The starting design is a 119-residue nanobody against a DinB-like domain-containing protein from Deinococcus. All structures and outcomes here are computed, and none has been tested experimentally.

Target: MPEELAHYRSRGARALVLLHEQQLRQCVEAVKQAKAQGISLPITAEEHYQSLDVLLHHILRSARIYLLRICQNLKLPTPEIGPVPDIGNLPTQTDQYLDDLLARWRLPLAAVTDAQMEPDPELYFAGMPYWVDAMLEHAVMHPVRHEFQLRELMRQG

Starting design: EVQLVESGGGLVQPGGSLRLSCAASGRTDDIDLVGWFRQAPGQEREFVALIDLLGDSTDYSDSAKGRFTISRDNAKNTVYLQMNSLKPEDTGVYFCAARVVTANGFDYWGQGTQVTVSS

Predicted starting complex, target first:
């Protein structure tokens, strides 16, 4: 098996970037399956997603913003990732956007070191850890949480 | 580039409730944090509540915990502050603030909305 992203300086950053890609693609497929089954999202005090396309927009937007935030915190150039397509265009534009987003996700963190991944008090903001390792873990787990919820709804039919 | 407009303030009796709204417009694609702050006359502006638009995690000041809830409407670019069990000490001007992900802090502020809690 060829080693993807073998040029990454941090094995942890490499692993999390690859896991993020896997989990985001898997979550987007779960949204497509939920749409095909006609799943309606519950409305609660804590969740305000009015449709599966609103949720999908949020998921893609979050993936983009996690990378922008990581690059800002590391003082790296801002990645050139365009905004998520408008909700009405998601049925036709999601696949191309996702491919472009994930290709861009592979680029900026290649030179990140293990030392840069460690907790940094200056990257602790508003009571939350914003250092690179924490943000990468959040980026991976964000689509995992949404996929779990969608698949639970699809089973309860 | 980003405009924030607060609404929902007013006069309310102790124990009452209000819901504040913060509507964002302009170049909102890159906003990653929205917060509520308040300022009483002669006092420094103080943190009330924060929502991280990535994953919807929230944080509250000690005085707001258990009484206030920050939330958002993903389709309307609007963040809400539900304030319950209001006390005279909550009186002040409430400001919405936003951070663009490339900024070092909250660069965008609304005009504020007055909340008065009195008999």
């Amino acid at each position: 098996m060829p080693e993807e992203l073998a040029h990454y300086r941090s094995r942890g950053a490499r692993a999390l970037v690859l896991l993020h890609e896997q989990q985001l693609r898997q979550c987007v497929e779960a949204v497509k399956q939920a749409k095909a089954q006609g799943i309606s999202l519950p409305i609660t005090a804590e969740e305000h997603y009015q449709s599966l396309d609103v949720l999908l927009h949020h998921i893609l937007r979050s993936a983009r913003i996690y990378l922008l935030r990581i690059c800002q915190n590391l003082k790296l150039p801002t990645p050139e990732i365009g905004p998520v397509p408008d909700i009405g265009n998601l049925p036709t534009q999601t696949d191309q956007y996702l491919d472009d987003l994930l290709a861009r996700w592979r680029l900026p963190l290649a030179a990140v070191t293990d030392a840069q991944m460690e907790p940094d008090p200056e990257l602790y903001f508003a009571g939350m850890p914003y250092w690179v390792d924490a943000m990468l873990e959040h980026a991976v787990m964000h689509p995992v949480r949404h996929e779990f919820q969608l698949r639970e709804l699809m089973r309860q039919g | 580039e980003v405009q924030l407009v607060e609404s929902g303030g007013g006069l309310v009796q102790p124990g009452g409730s209000l819901r504040l709204s913060c509507a964002a417009s302009g170049r909102t694609d890159d906003i990653d944090l929205v917060g509520w702050f308040r300022q009483a006359p002669g006092q420094e502006r103080e943190f009330v509540a924060l929502i991280d638009l990535l994953g919807d995690s929230t944080d509250y000041s000690d005085s707001a915990k258990g009484r206030f809830t920050i939330s958002r409407d993903n389709a309307k670019n609007t963040v809400y502050l539900q304030m319950n069990s209001l006390k005279p000490e909550d009186t002040g001007v409430y400001f919405c603030a936003a951070r663009v992900v490339t900024a070092n802090g909250f660069d965008y502020w609304g005009q504020g909305t007055q909340v008065t809690v009195s008999s």

Numbering runs sequentially along each chain rather than by an antibody scheme, and residues are the nanobody's unless marked as the target's. D30 in CDR1 forms a salt bridge with target R64, while D32 in CDR1 and D52 in CDR2 pair with target R69. L54 in CDR2 and V101 in CDR3 rest against the target helix around I65. L33, L50 and F106 reach a target loop carrying F125, A126 and M128.

## Design 1

Problem: What does L53W/V101L do to the starting design?

Solution: It is predicted to bind much more weakly, with no reliable pose. L53 in CDR2 only grazes the target, whereas V101 packs against target I65, L68 and R69. Either larger side chain could crowd the interface.

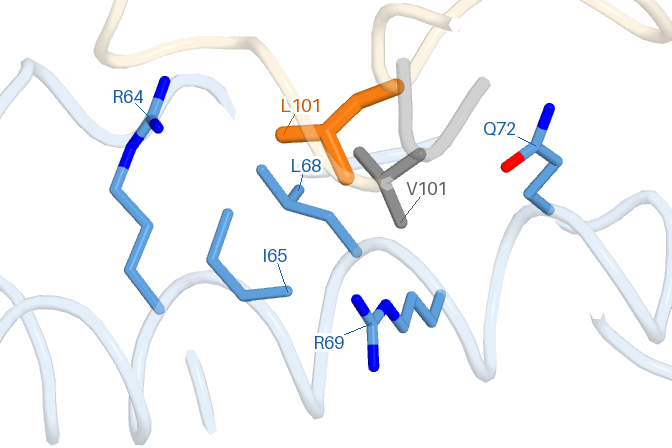
V101L near target I65, L68 and R69, with the old side chain gray, the new one orange and target residues blue. Each close-up shows one of several predicted models, with close polar atoms joined by dashes; the text follows the consensus of the predictions, so the two can differ.

## Design 2

Problem: How does L53A/T102I fare?

Solution: Predicted binding is far weaker, and the pose is uncertain. Alanine trims a marginal contact, while isoleucine removes the hydroxyl of T102, a CDR3 residue whose backbone hydrogen-bonds to target Q72. Their effects cannot be separated.

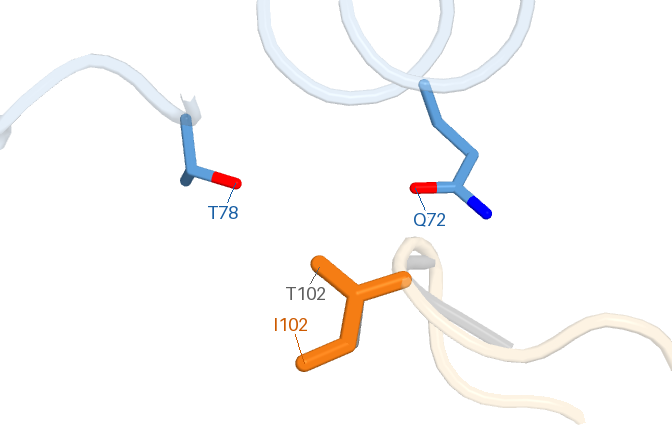
T102I beside target Q72 and T78.

## Design 3

Problem: What about T102D alone?

Solution: This design is also predicted to bind much more weakly, without a dependable pose. Aspartate could in principle keep the backbone bond to target Q72, so that contact does not explain the loss. Threonine's uncharged, branched shape may matter.

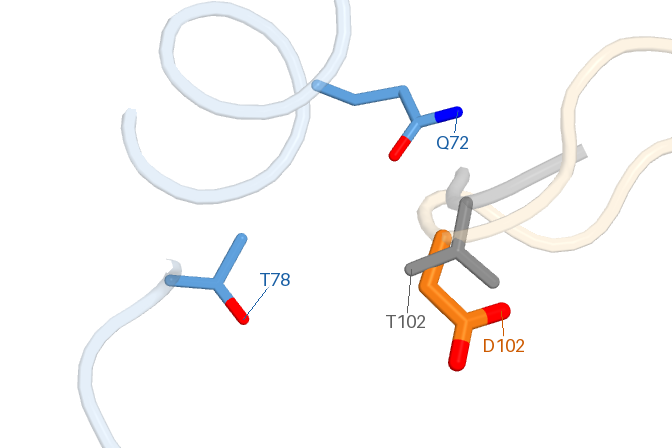
T102D beside target Q72 and T78.

## Design 4

Problem: What follows from V101E?

Solution: Much weaker binding is predicted, and no pose is convincing. Glutamate might pair with target R69, but it also brings charge against target I65 and L68, which probably favor a compact hydrophobic neighbor.

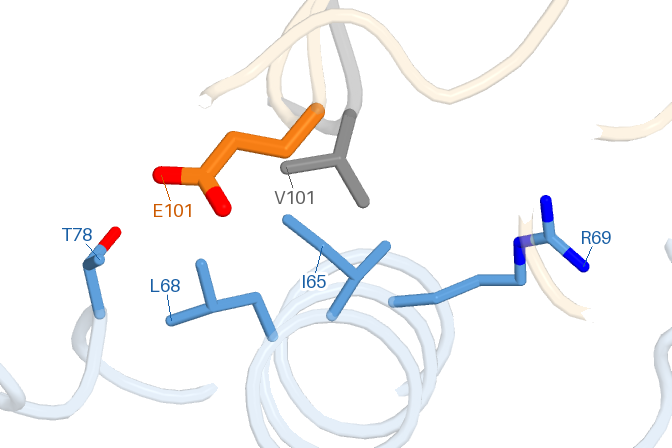
V101E, overlaid on the earlier pose, near target I65, L68 and R69.

## Design 5

Problem: What does G55L do in CDR2?

Solution: The design is predicted to bind more tightly and becomes the current lead. Glycine hardly reaches the target, but leucine packs against target Y66 and H138. The added nonpolar contact plausibly outweighs the loss of a backbone hydrogen bond from T28 to target R61.

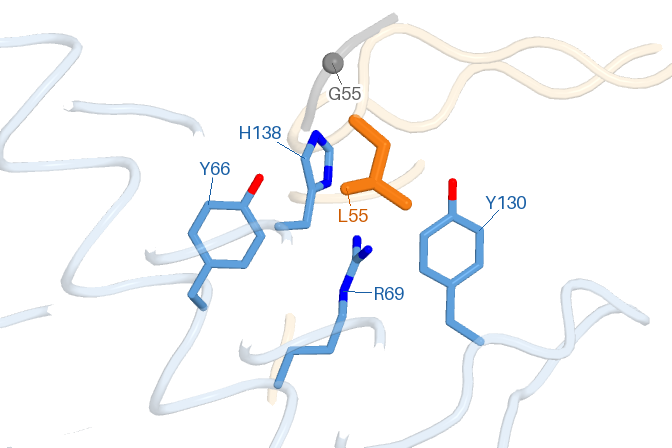
G55L near target Y66 and H138.

## Design 6

Problem: How does the current lead respond to D32S/D52N/F106Y?

Solution: It is predicted to bind far more weakly, with no trustworthy pose. Serine and asparagine remove both negative charges paired with target R69. That is a likely cause, since F106 in CDR3 has no stable contact in the current lead, though no substitution is isolated.

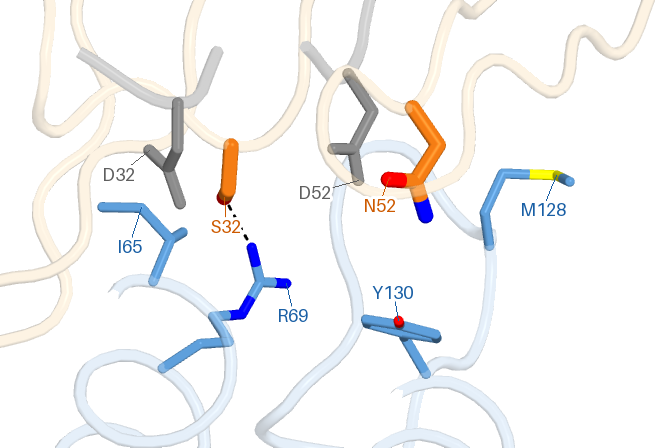
D32S/D52N near target R69 and Y130.

## Design 7

Problem: What happens with R99N/N104G/G105R in CDR3?

Solution: Tighter binding is predicted, making this the current lead. R99 packs on target F125 but sits near the like charge of target R69; neutral N99 instead hydrogen-bonds to target Q72. G104 gives up asparagine's bond to that glutamine. Where G105 scarcely meets the target, R105 packs against target Q72 and bonds to the backbone of target L123. Reduced repulsion and new contacts may both help, but the pose also shifts, so credit stays with the set.

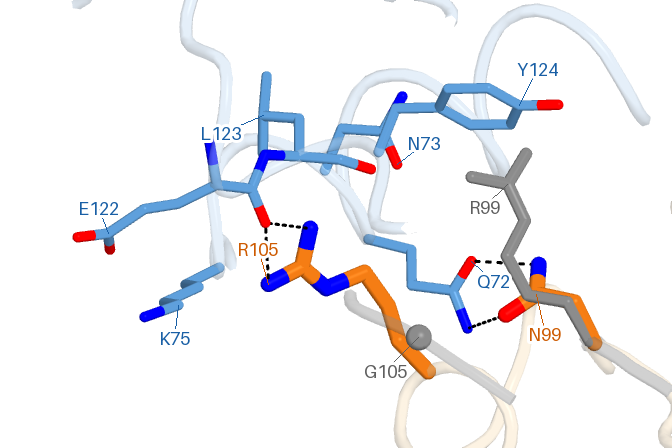
R99N/G105R near target Q72 and L123.

## Design 8

Problem: What is the effect of A103G/D107E, also in CDR3?

Solution: This design is predicted to bind more tightly and takes over as the current lead. Position 103 keeps its backbone bond to target Q72, and neither acid at 107 makes a lasting contact, so local contacts do not explain the gain. The effect may be indirect: L50 and D59 now pack on target A126, and D59 bonds to the backbone of target G127, while framework F37 and F47 lose their contacts.

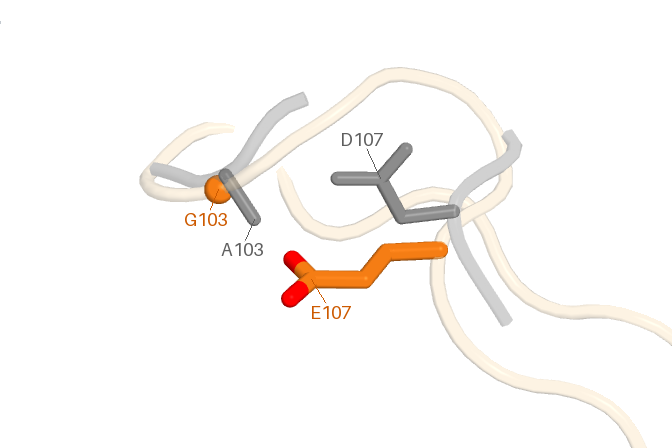
A103G/D107E, with no target residue close enough to draw.

## Design 9

Problem: What does the double reversion L55G/N99R do?

Solution: Predicted binding becomes much weaker. Glycine gives up leucine's packing against target Y66, M128 and H138. Arginine exchanges the hydrogen bond to target Q72 for a positive charge near target R69, and the pose moves. The result agrees with design 5 on leucine's value, although both substitutions may contribute.

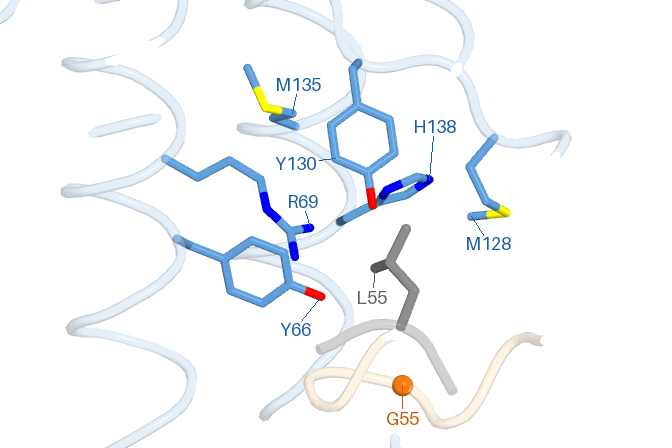
L55G near target Y66, M128 and H138.

## Design 10

Problem: How does D30Q/I31Y/R105K compare with the current lead?

Solution: It is predicted to bind much more weakly and has no well-defined pose. Glutamine cannot keep the salt bridge to target R64. Tyrosine adds bulk where the I31 backbone bonds to target R61, and lysine replaces an arginine now resting on target F125. Any of these could be responsible.

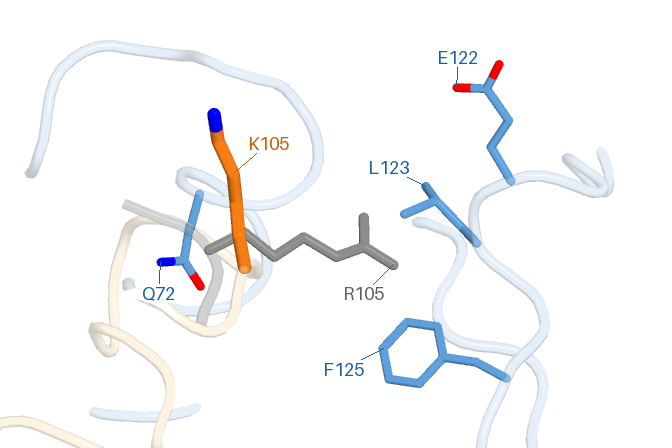
R105K, overlaid on the earlier pose, near target L123 and F125.

## Design 11

Problem: What comes of N99R/V100N/G103A in CDR3?

Solution: It is predicted to bind about as tightly as the current lead, which stays in place. All three positions lose hydrogen bonds to target Q72, and R99 again approaches target R69. New CDR1 backbone bonds, from T28 to target R61 and D29 to target R64, may compensate. Arginine at 99 can therefore be tolerated in some settings.

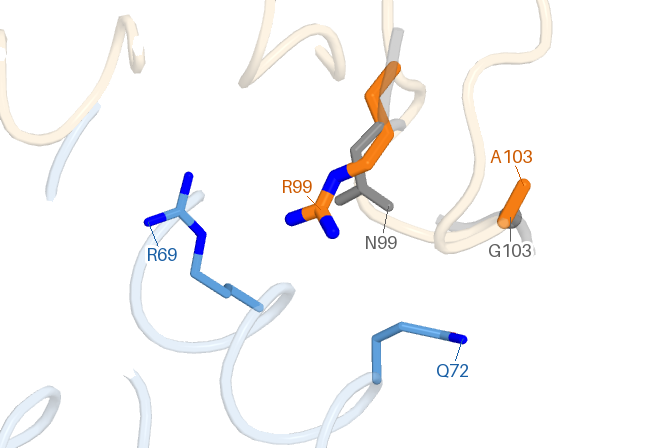
N99R/G103A near target R69 and Q72.

## Design 12

Problem: And N99R/E107D?

Solution: Here the prediction is far weaker binding. R99 sits near target R69, and positions 99 and 100 both lose their bonds to target Q72. Position 107 still has no stable contact. The CDR1 gains of design 11 do not appear, which may account for the difference, but an indirect effect of E107D is also possible.

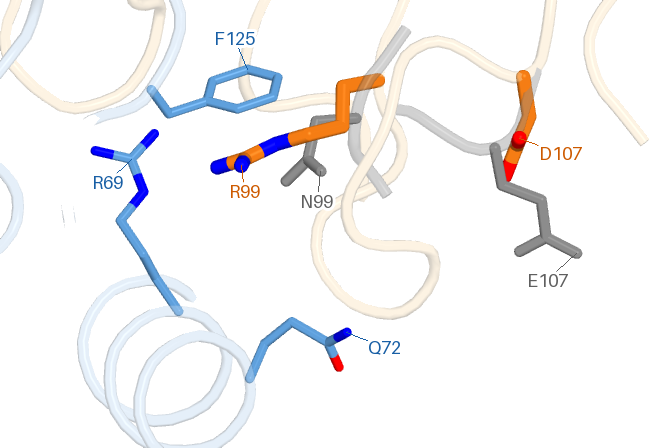
N99R/E107D with target R69, Q72 and F125.

## Design 13

Problem: What does D52L/T102Q change?

Solution: The design is predicted to bind much more weakly, and its pose is unresolved. Leucine can form neither the salt bridge to target R69 nor the hydrogen bond to target Y130. Glutamine lengthens a side chain that now packs against target L68 and T78. Either could disrupt the interface.

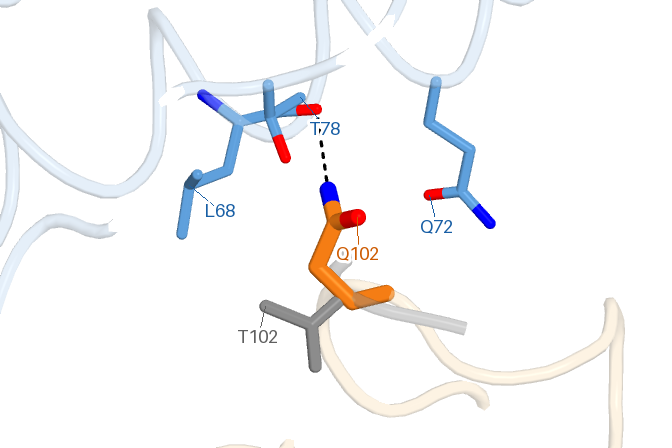
T102Q near target L68 and T78.

## Design 14

Problem: How does L54Y fare in CDR2?

Solution: Much weaker binding is predicted. Leucine nestles among target S62, I65, Y66 and R69. Tyrosine keeps only target I65 from that group, and instead packs on and hydrogen-bonds to target R61. The ring apparently fits poorly, and its new bond does not make up for the lost packing.

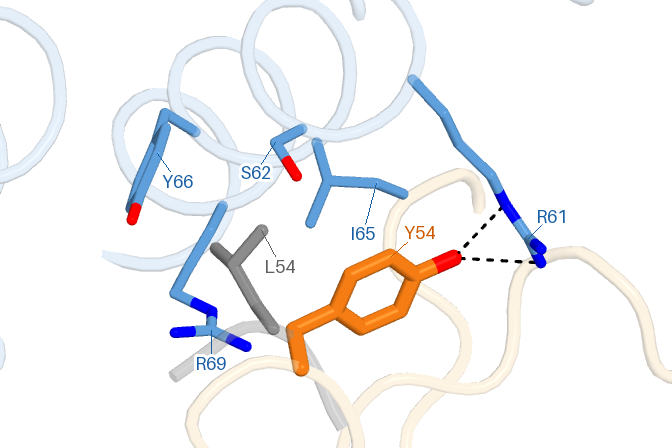
L54Y among target R61, S62, I65, Y66 and R69.

## Design 15

Problem: What is the effect of V101I?

Solution: It is predicted to bind far more weakly. Isoleucine still touches target L68 and R69 but loses target I65, and the contacts of L50 and D59 with the target loop disappear, though F47 and F106 gain some. One extra carbon seems enough to disturb a close fit.

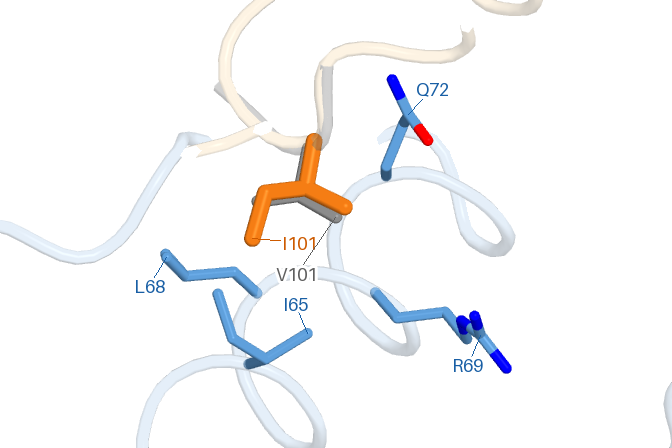
V101I near target I65, L68 and R69.

## Design 16

Problem: What happens with D30T/V101Y?

Solution: Predicted binding is much weaker. Threonine loses the salt bridge to target R64. Tyrosine packs on target I65 and L68 but not target R69, and neighboring T102 loses its contact with target L68. Lost charge pairing and added bulk may both count.

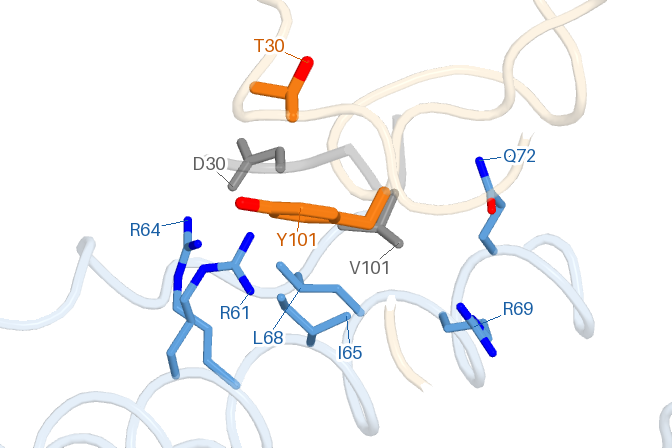
D30T/V101Y near target R64, I65, L68 and R69.

## What the target favors

The best is design 8, which carries G55L/R99N/A103G/N104G/G105R/D107E. It has a confidently modelled interface and is predicted to bind much more tightly than the starting design.

Final design: EVQLVESGGGLVQPGGSLRLSCAASGRTDDIDLVGWFRQAPGQEREFVALIDLLLDSTDYSDSAKGRFTISRDNAKNTVYLQMNSLKPEDTGVYFCAANVVTGGRFEYWGQGTQVTVSS

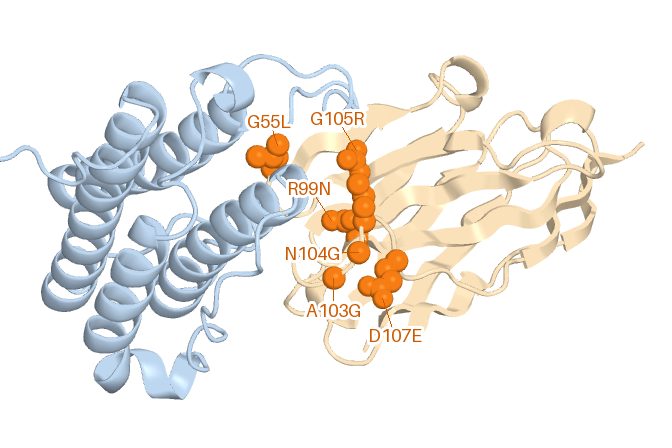
The whole final complex, with the target pale blue, the nanobody pale orange and side chains that differ from the start as orange spheres.

The predictions favor closely fitted hydrophobic side chains: leucine at 54 and valine at 101 against the target helix around I65, and leucine at 55 against target Y66, M128 and H138. Single substitutions support all three, as well as threonine over aspartate at 102.

They also favor aspartates at 30, 32 and 52, facing target R64 and R69, though these change only alongside other substitutions. In CDR3, the preferred combination has N99 hydrogen-bonding to target Q72, glycines at 103 and 104, R105 against target F125, and E107, whose role is unexplained.

The predictions argue against an aromatic ring at 54, extra bulk or charge at 101, and removing the acids opposite the target's arginines. Arginine at 99 is a risk that depends on the surrounding substitutions.